# Substitutions in an antibody Fv designed against a PDZ domain-containing protein

The target was a PDZ domain-containing protein from Bacillales.

Target sequence: NAVIAAYQKAGKQVKYSFNGIFASSVVSDMPAKGKIEVGDKIISADGKTYESAEKLIDYISSKKAGEKVTFHIERDTKEKTVVIVLKSFPDDPKRAGIGVALYTDRNVKV

Starting Fv, numbered sequentially along each chain: VH: EVKLVESGGGLVKPGGSLKLSCTASGITSSSPLMSWVRQIPEKRLEWVASILYNGRAFYPDSVKGRFTISRDNVRNILYLQMSSLRSEDTALYYCARLGDVDYWGQGTLVTVSS VL: DIVMTQAAFSNPVTLGTSASISCRSTKSINHYYYFSLLYWYLQKPGQSPQLLIYQNYYLASGVPDRFSSSGSGTDFTLRISRVEAEDVGVYYCAQEYELRFTFGGGTKLEIK

Predicted complex (target, then binder):
């Protein structure tokens, strides 16, 4: 991050390599529990790939409780398909999700 | 019952190296993430490394480049290779599984002193 | 990096009353709207840490419901109702971000 900040302050372009979108935590009592595990790579959701965890989260958040998302994931070098039905969050029923924290893994290329 | 047992601690001079081991028993499913957490006596806890089942590792800046975590998934052994040790690395080192179900060992003491 | 800040000591409490322990982060730790990857641990004297609460909401197995956590964003509070003598120890908050963990400095619970 210090390298990124120095480049931006100098007006230099920063490049990234995209390594994928990964699960970092799975929320208990939410539908991804038992289907997605920490460290799973999310290859696609409903047949579409995403450029960042934020964009994938936006997609998932656009759906309502009771709707399905079909994920293709990679776990331990093997691809799997999981279908997850969205559920309202227990601490905010207006919001629905699958209950997984996602992050974008990328390397800075300079 | 899950039991984590650390070993390999001891006295080492600054600039030296030491390799810690953690044996895990009673684990029926592989843990996707295993960690080392250290505690300076009577002070705060500090996470120092984690490793996923597939071997991908994570470190804070304080130890990055000096510490290497690894795991043997067949034997259920977790390792921490420490190099370029400094006095501030003196701590009790716990092997841990963090997350929604935690397991901690009893720790192994590393002392870095002249 | 994210820094988790706790006072070193709680306000002393009488057995059977409530205690509150605060934790503050330098950056918001919300993820995917409202769930926070915030954890509370208790380290009793001479023991390894033990998990009390994970994801700012769920009690760990075997933890009584007199423990609860609240807050969001940067400010979090562990509440212990009906404090018992066995609750003595140091309480640590911790956060997880992209599989990286940060612990607070710990707060020692004091009983009058």
């Amino acid at each position: 991050n210090a390298v990124i900040a120095a480049y931006q302050k100098a007006g230099k372009q920063v490049k990234y390599s995209f390594n994928g979108i990964f699960a970092s935590s799975v929320v208990s009592d939410m539908p991804a529990k038992g289907k997605i595990e920490v460290g799973d790579k999310i290859i696609s959701a409903d047949g579409k790939t995403y450029e960042s965890a934020e964009k994938l989260i936006d997609y998932i958040s656009s759906k309502k409780a009771g709707e399905k998302v079909t994920f293709h994931i990679e776990r331990d070098t093997k691809e799997k398909t999981v279908v997850i039905v969205l559920k309202s969050f227990p601490d905010d029923p207006k919001r629905a999700g699958i209950g997984v924290a996602l992050y974008t893994d990328r390397n800075v290329k300079v | 019952e899950v039991k984590l047992v650390e070993s390999g601690g001891g006295l080492v001079k600054p600039g030296g190296s030491l390799k810690l081991s953690c044996t895990a028993s009673g684990i029926t499913s592989s843990s996707p993430l295993m960690s080392w957490v250290r505690q300076i006596p009577e002070k705060r806890l500090e996470w120092v490394a984690s490793i996923l089942y597939n071997g991908r590792a994570f470190y804070p800046d304080s130890v990055k480049g000096r510490f290497t975590i690894s795991r043997d998934n067949v034997r259920n052994i977790l390792y921490l290779q420490m190099s370029s040790l400094r006095s501030e690395d003196t701590a009790l080192y716990y092997c841990a599984r963090l997350g929604d179900v935690d397991y901690w060992g009893q720790g192994t003491l590393v002392t870095v002193s002249s | 990096d994210i820094v988790m800040t706790q006072a070193a000591f709680s306000n002393p409490v009488t057995l059977g009353t409530s205690a509150s322990i605060s934790c503050r982060s330098t950056k918001s730790i919300n993820h995917y709207y409202y769930f926070s990857l915030l954890y509370w641990y208790l380290q009793k004297p001479g023991q390894s840490p033990q998990l009390l609460i994970y994801q700012n909401y769920y009690l760990a197995s075997g933890v009584p419901d007199r423990f609860s956590s609240s807050g969001s964003g940067t400010d979090f509070t562990l509440r212990i109702s009906r404090v018992e003598a066995e609750d003595v120890g140091v309480y640590y908050c911790a956060q997880e971000y992209e599989l990286r963990f940060t612990f607070g400095g710990g707060t020692k619970l004091e009983i009058k």

All structures and effects were computed from predictions of the interface, not measured.

## Round 1

VL Tyr34Gly and Leu99Phe replaced a tyrosine resting on target Arg95 and a leucine against target Ser24 and Tyr103. The pair was predicted to be harmless, and the starting design remained the reference. Phe99 added target Phe22, while Gly34 only grazed target Asp91. The pose shifted, and contacts gained and lost may have cancelled.

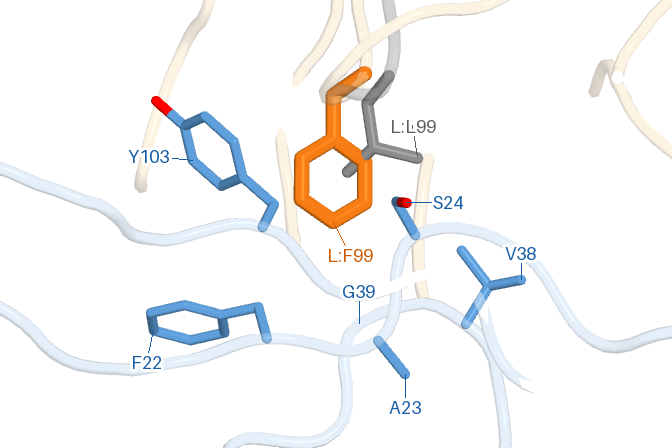
VL Leu99Phe, with the old side chain gray, the new one orange and target residues, including Phe22, Ser24 and Tyr103, blue. Dashes in these pictures mark polar contacts in a single prediction; the description keeps to bonds found in a majority of the models.

## Round 2

VL Glu98Arg reversed the charge of a CDR-L3 residue lying against target Tyr103. The prediction was essentially unchanged, and the reference stood. Arginine kept the contact, suggesting that packing mattered more here than charge.

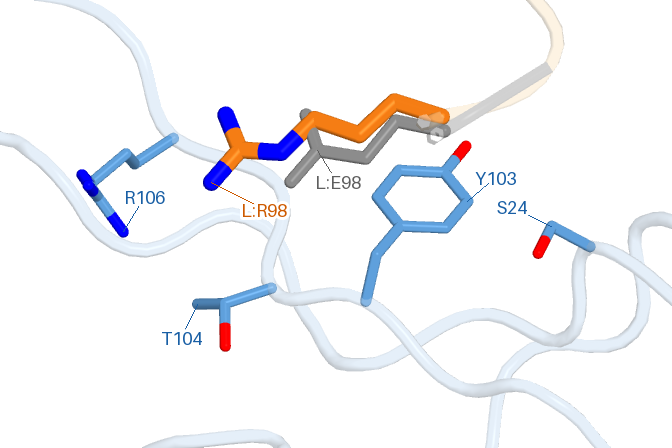
VL Glu98Arg near target Tyr103, Thr104 and Arg106.

## Round 3

VL Tyr54Ser replaced a framework residue hydrogen-bonded to target Ser28, while VL Leu99Ile reshaped the side chain against target Ser24 and Tyr103. This design came out ahead in the prediction and became the reference. Ser54 scarcely reached Ser28 and Ile99 retained Ser24, while VL Gln55 gained a hydrogen bond to the Ser28 backbone. Removing the ring may have let CDR-L2 settle against this target loop, but neither substitution was isolated.

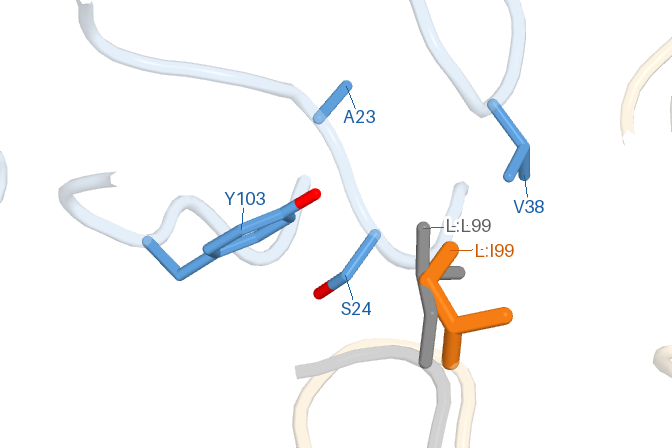
VL Leu99Ile near target Ser24, Val38 and Tyr103.

## Round 4

VL Tyr57Arg changed a CDR-L2 residue that lay against target Pro90 and Asp91. The variant was predicted to bind better and was carried forward. Arg57 kept the proline contact and formed a salt bridge with Asp91. Its long, positively charged side chain probably suited the loop by offering both packing and charge pairing.

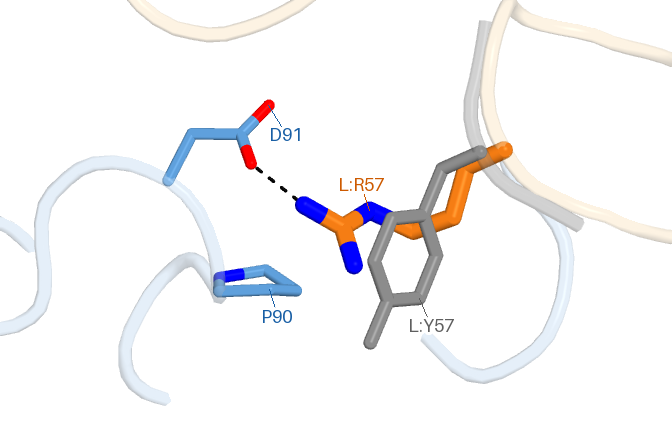
VL Tyr57Arg beside target Pro90 and Asp91.

## Round 5

VL Tyr39Arg and Ile99Pro replaced a tyrosine that brushed target Ser25 and an isoleucine touching target Ser24 and Tyr103. A large predicted loss followed, and both were discarded. Pro99 kept those neighbors, but Arg39 made no stable target contact, and VL Gln55 lost its bond to target Ser28. An unpaired charge or a proline-constrained backbone could have disturbed the VL loops.

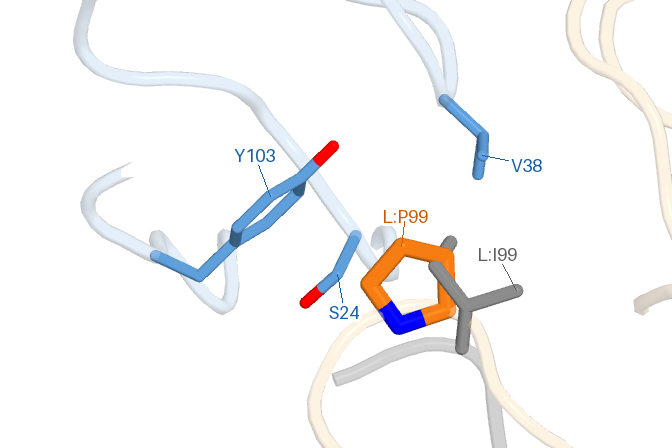
VL Ile99Pro near target Ser24, Val38 and Tyr103.

## Round 6

VH Tyr53Phe removed the hydroxyl from a CDR-H2 ring resting on target Asp76. It was predicted to be harmless but was not adopted. Phenylalanine made the same contact, so the hydroxyl appeared to contribute little.

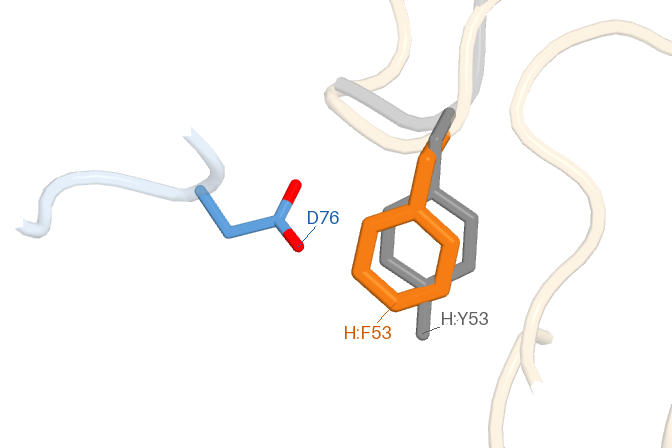
VH Tyr53Phe beside target Asp76.

## Round 7

In CDR-L1, VL Phe35Leu replaced a ring against target Val27 and Phe89, and VL Leu37Asp replaced a leucine against target Ser25. The pair came out behind in the prediction and was dropped. Asp37 hydrogen-bonded to Ser25, but Leu35 had no consistent target partner. Lost hydrophobic packing or the cost of desolvating aspartate could explain the result.

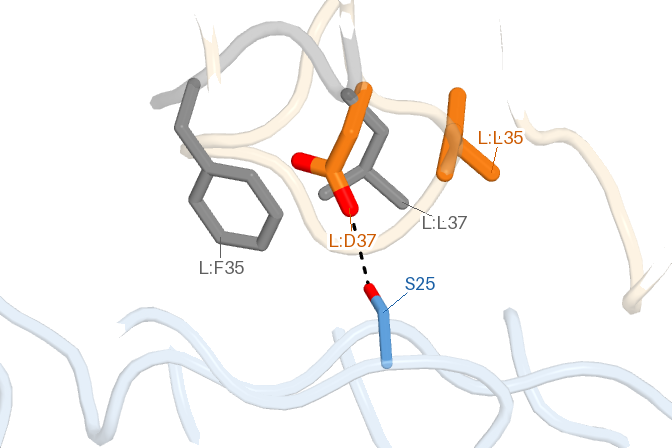
VL Phe35Leu and Leu37Asp near target Ser25, with the old binder laid onto the new pose.

## Round 8

VL Tyr33Trp enlarged a residue with no stable target contact, and VL Phe35Met replaced the ring touching target Val27 and Phe89. Neither gain nor loss was predicted, so the reference stayed. Trp33 reached target Ile57, Phe89 and Leu102, while Met35 held Val27. Together they may have preserved enough nonpolar contact.

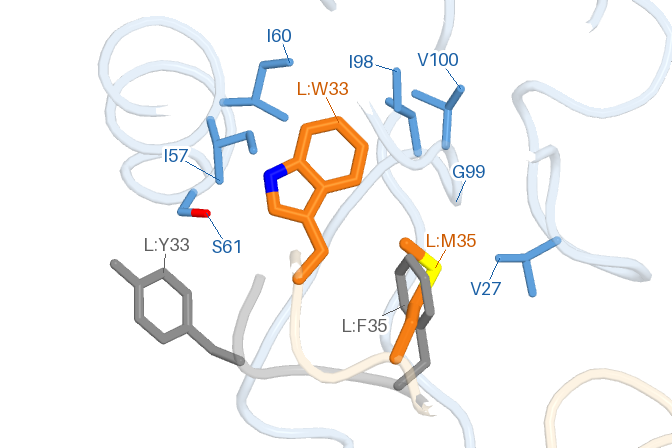
VL Tyr33Trp and Phe35Met near target Val27, Ile57 and Val100, with the old binder laid onto the new pose.

## Round 9

VL Tyr32Trp altered a residue against target Ile57 and Ala101, and VL Tyr39Ser shortened one just within reach of target Ser25. The combination was predicted to be harmful and was not kept. Trp32 touched target Ile57 and Phe89, while Ser39 had no lasting target contact. Both variants lacking Tyr39 had fallen behind, hinting at a structural role, though each carried a second substitution.

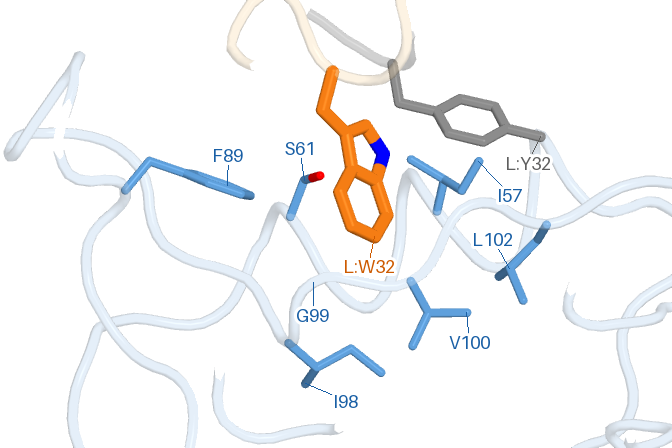
VL Tyr32Trp near target Ile57, Phe89 and Leu102.

## Round 10

VL Phe35Ser and Tyr58Asn removed two rings. Phe35 had touched target Val27 and Phe89, and Tyr58 had lain along target Val27 to Asp29, bonding to the Ser28 backbone. The design was predicted to bind far worse and was discarded. Ser35 made only glancing contacts, Asn58 held just a hydrogen bond to Ser28, and VH Asp100 lost its own bond to that serine. Stripping both rings from around Val27 was a plausible cause.

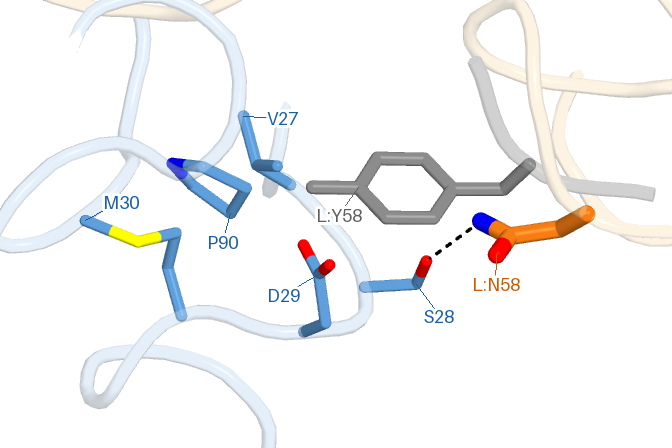
VL Tyr58Asn near target Val27, Ser28 and Asp29.

## Round 11

VH Tyr53Arg replaced the ring on target Asp76, and VL Tyr34Gly removed one that touched target Phe89 and hydrogen-bonded to target Arg95. The result was a predicted gain and a new reference. Arg53 formed salt bridges with target Glu37 and Asp76, despite the nearby positive charge of target Arg75, while Gly34 grazed target Asp91. The bridges were the likelier cause, since the round 1 pair containing Gly34 had been neutral, but Arg53 was not tested alone.

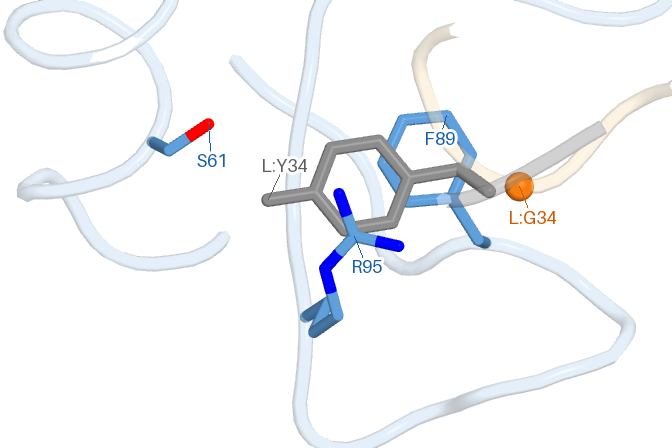
VL Tyr34Gly near target Ser61, Phe89 and Arg95.

## Round 12

VL His31Glu changed a residue by then lacking stable target contact, and VL Tyr58Asn removed the ring along target Val27 to Asp29. The pair came out level in the prediction and was not adopted. Glu31 found no partner and Asn58 only skimmed the loop. A new salt bridge from VL Arg57 to target Asp29 may have compensated.

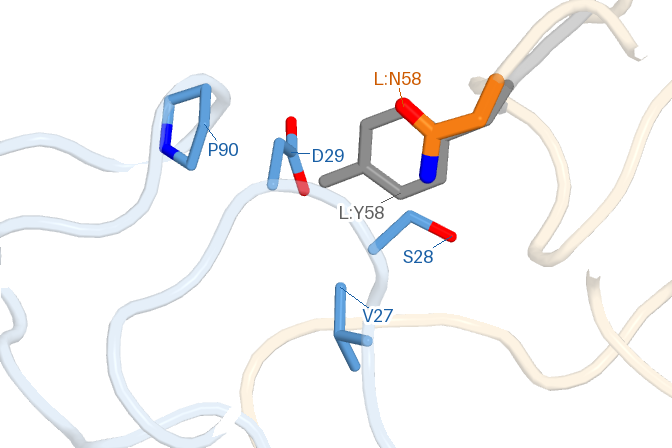
VL Tyr58Asn beside target Val27, Ser28, Asp29 and Pro90.

## Round 13

VL Tyr58Asn was next paired with VL Glu98Arg, changing the residues on target Val27 to Asp29 and on target Tyr103, respectively. Predicted binding was about the same, leaving the reference in place. Asn58 hydrogen-bonded to Asp29, which again paired with VL Arg57. Arg98 kept Tyr103 and bonded to the backbone of target Thr104. These polar contacts may have offset the missing ring.

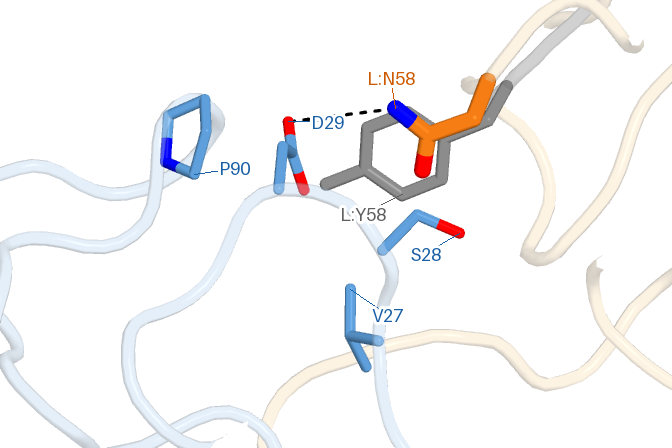
VL Tyr58Asn with target Val27 to Asp29 and Pro90.

## Round 14

VL Phe35Gly deleted a side chain resting on target Val27. It came out behind in the prediction, and Phe35 stayed. Glycine made no stable target contact, and three others disappeared: VL Tyr32 with target Ala101, VL Leu37 with target Ser25, and VL Gln55 with the target Val26 backbone. A large side chain here probably both covered Val27 and helped position its neighbors.

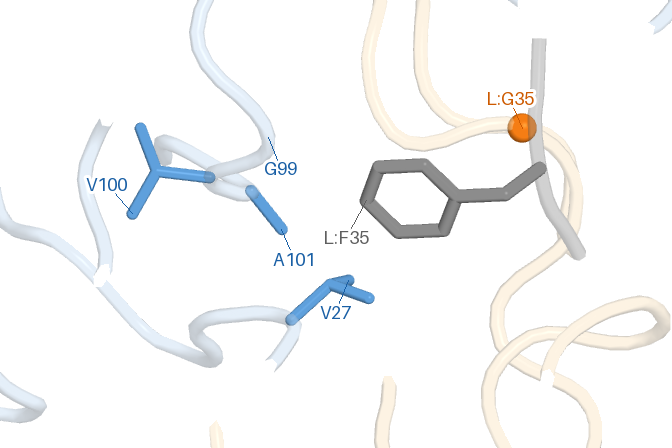
VL Phe35Gly near target Val27, Val100 and Ala101.

## Round 15

In CDR-L3, VL Glu96Gln neutralized a residue hydrogen-bonded to target Ser25, and VL Ile99Met lengthened one against target Ser24. The pair was predicted to be harmless and was not carried forward. Gln96 bonded to the Ser24 backbone, and Met99 added target Val38 and Tyr103. The contacts did not explain why this broader packing brought no gain.

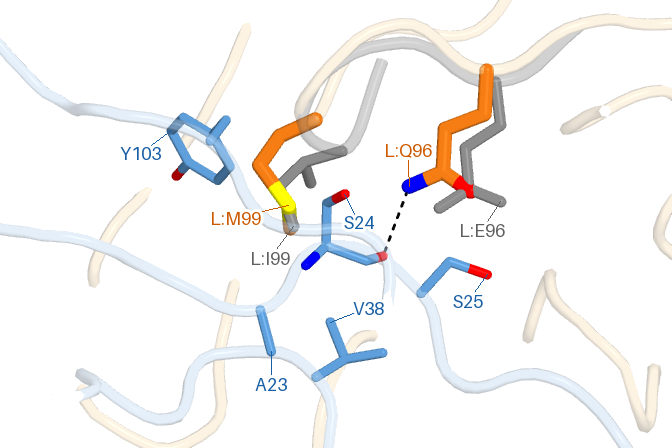
VL Ile99Met and Glu96Gln near target Ser24, Ser25, Val38 and Tyr103.

## Round 16

VH Arg56Val replaced the salt-bridge partner of target Asp105, and VL Tyr58Ile replaced the ring along target Val27 to Asp29. The prediction showed no clear change, and the reference held. Val56 had no consistent target contact, whereas Ile58 still touched Ser28 and Asp29, and VL Arg57 gained a bridge to Asp29. The Asp105 bridge was apparently either dispensable or compensated for.

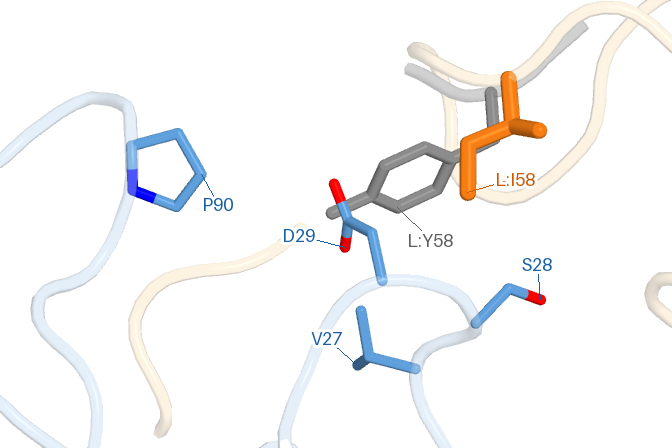
VL Tyr58Ile near target Val27, Ser28 and Asp29.

## Final design and target preferences

The round 11 design was the best overall and was predicted to bind far better than the start, with a confidently modelled interface. It carried VH Tyr53Arg and VL Tyr34Gly, Tyr54Ser, Tyr57Arg and Leu99Ile.

Final sequence: VH: EVKLVESGGGLVKPGGSLKLSCTASGITSSSPLMSWVRQIPEKRLEWVASILRNGRAFYPDSVKGRFTISRDNVRNILYLQMSSLRSEDTALYYCARLGDVDYWGQGTLVTVSS VL: DIVMTQAAFSNPVTLGTSASISCRSTKSINHYYGFSLLYWYLQKPGQSPQLLISQNRYLASGVPDRFSSSGSGTDFTLRISRVEAEDVGVYYCAQEYEIRFTFGGGTKLEIK

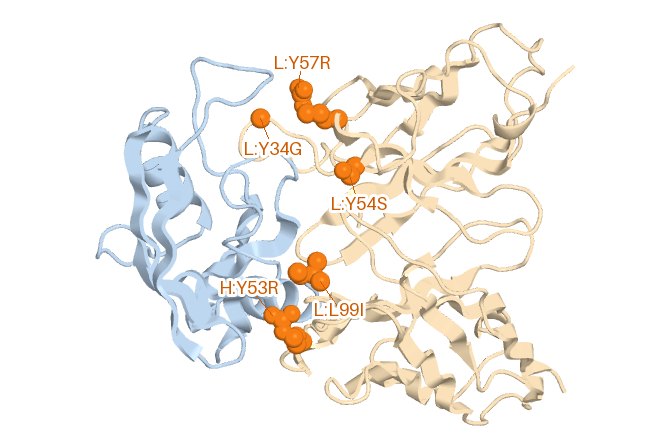
The final complex, with the target pale blue, the binder pale orange and side chains differing from the start as orange spheres.

The predictions favored arginines facing the target's acidic loops: VL 57 opposite Asp91, the only gain traced to a single substitution, and probably VH 53 opposite Glu37 and Asp76. They also favored a large nonpolar residue at VL 35 that reached target Val27. Phenylalanine served, as did methionine alongside VL Trp33. Along target Ser24 to Ser28, the favored arrangement combined aliphatic packing from VL Leu37 and Ile99 with hydrogen bonds from VL Gln55, VL Glu96 and VH Asp100, and a small residue at VL 54.

VL 98 accepted either charge, and VL 58 tolerated smaller residues when VL Phe35 was present. Extra contacts alone did not ensure a gain. The predictions argued against glycine at VL 35 and, less certainly because the substitutions came in pairs, against leucine or serine there, loss of VL Tyr39, and VL Trp32, Asp37 or Pro99.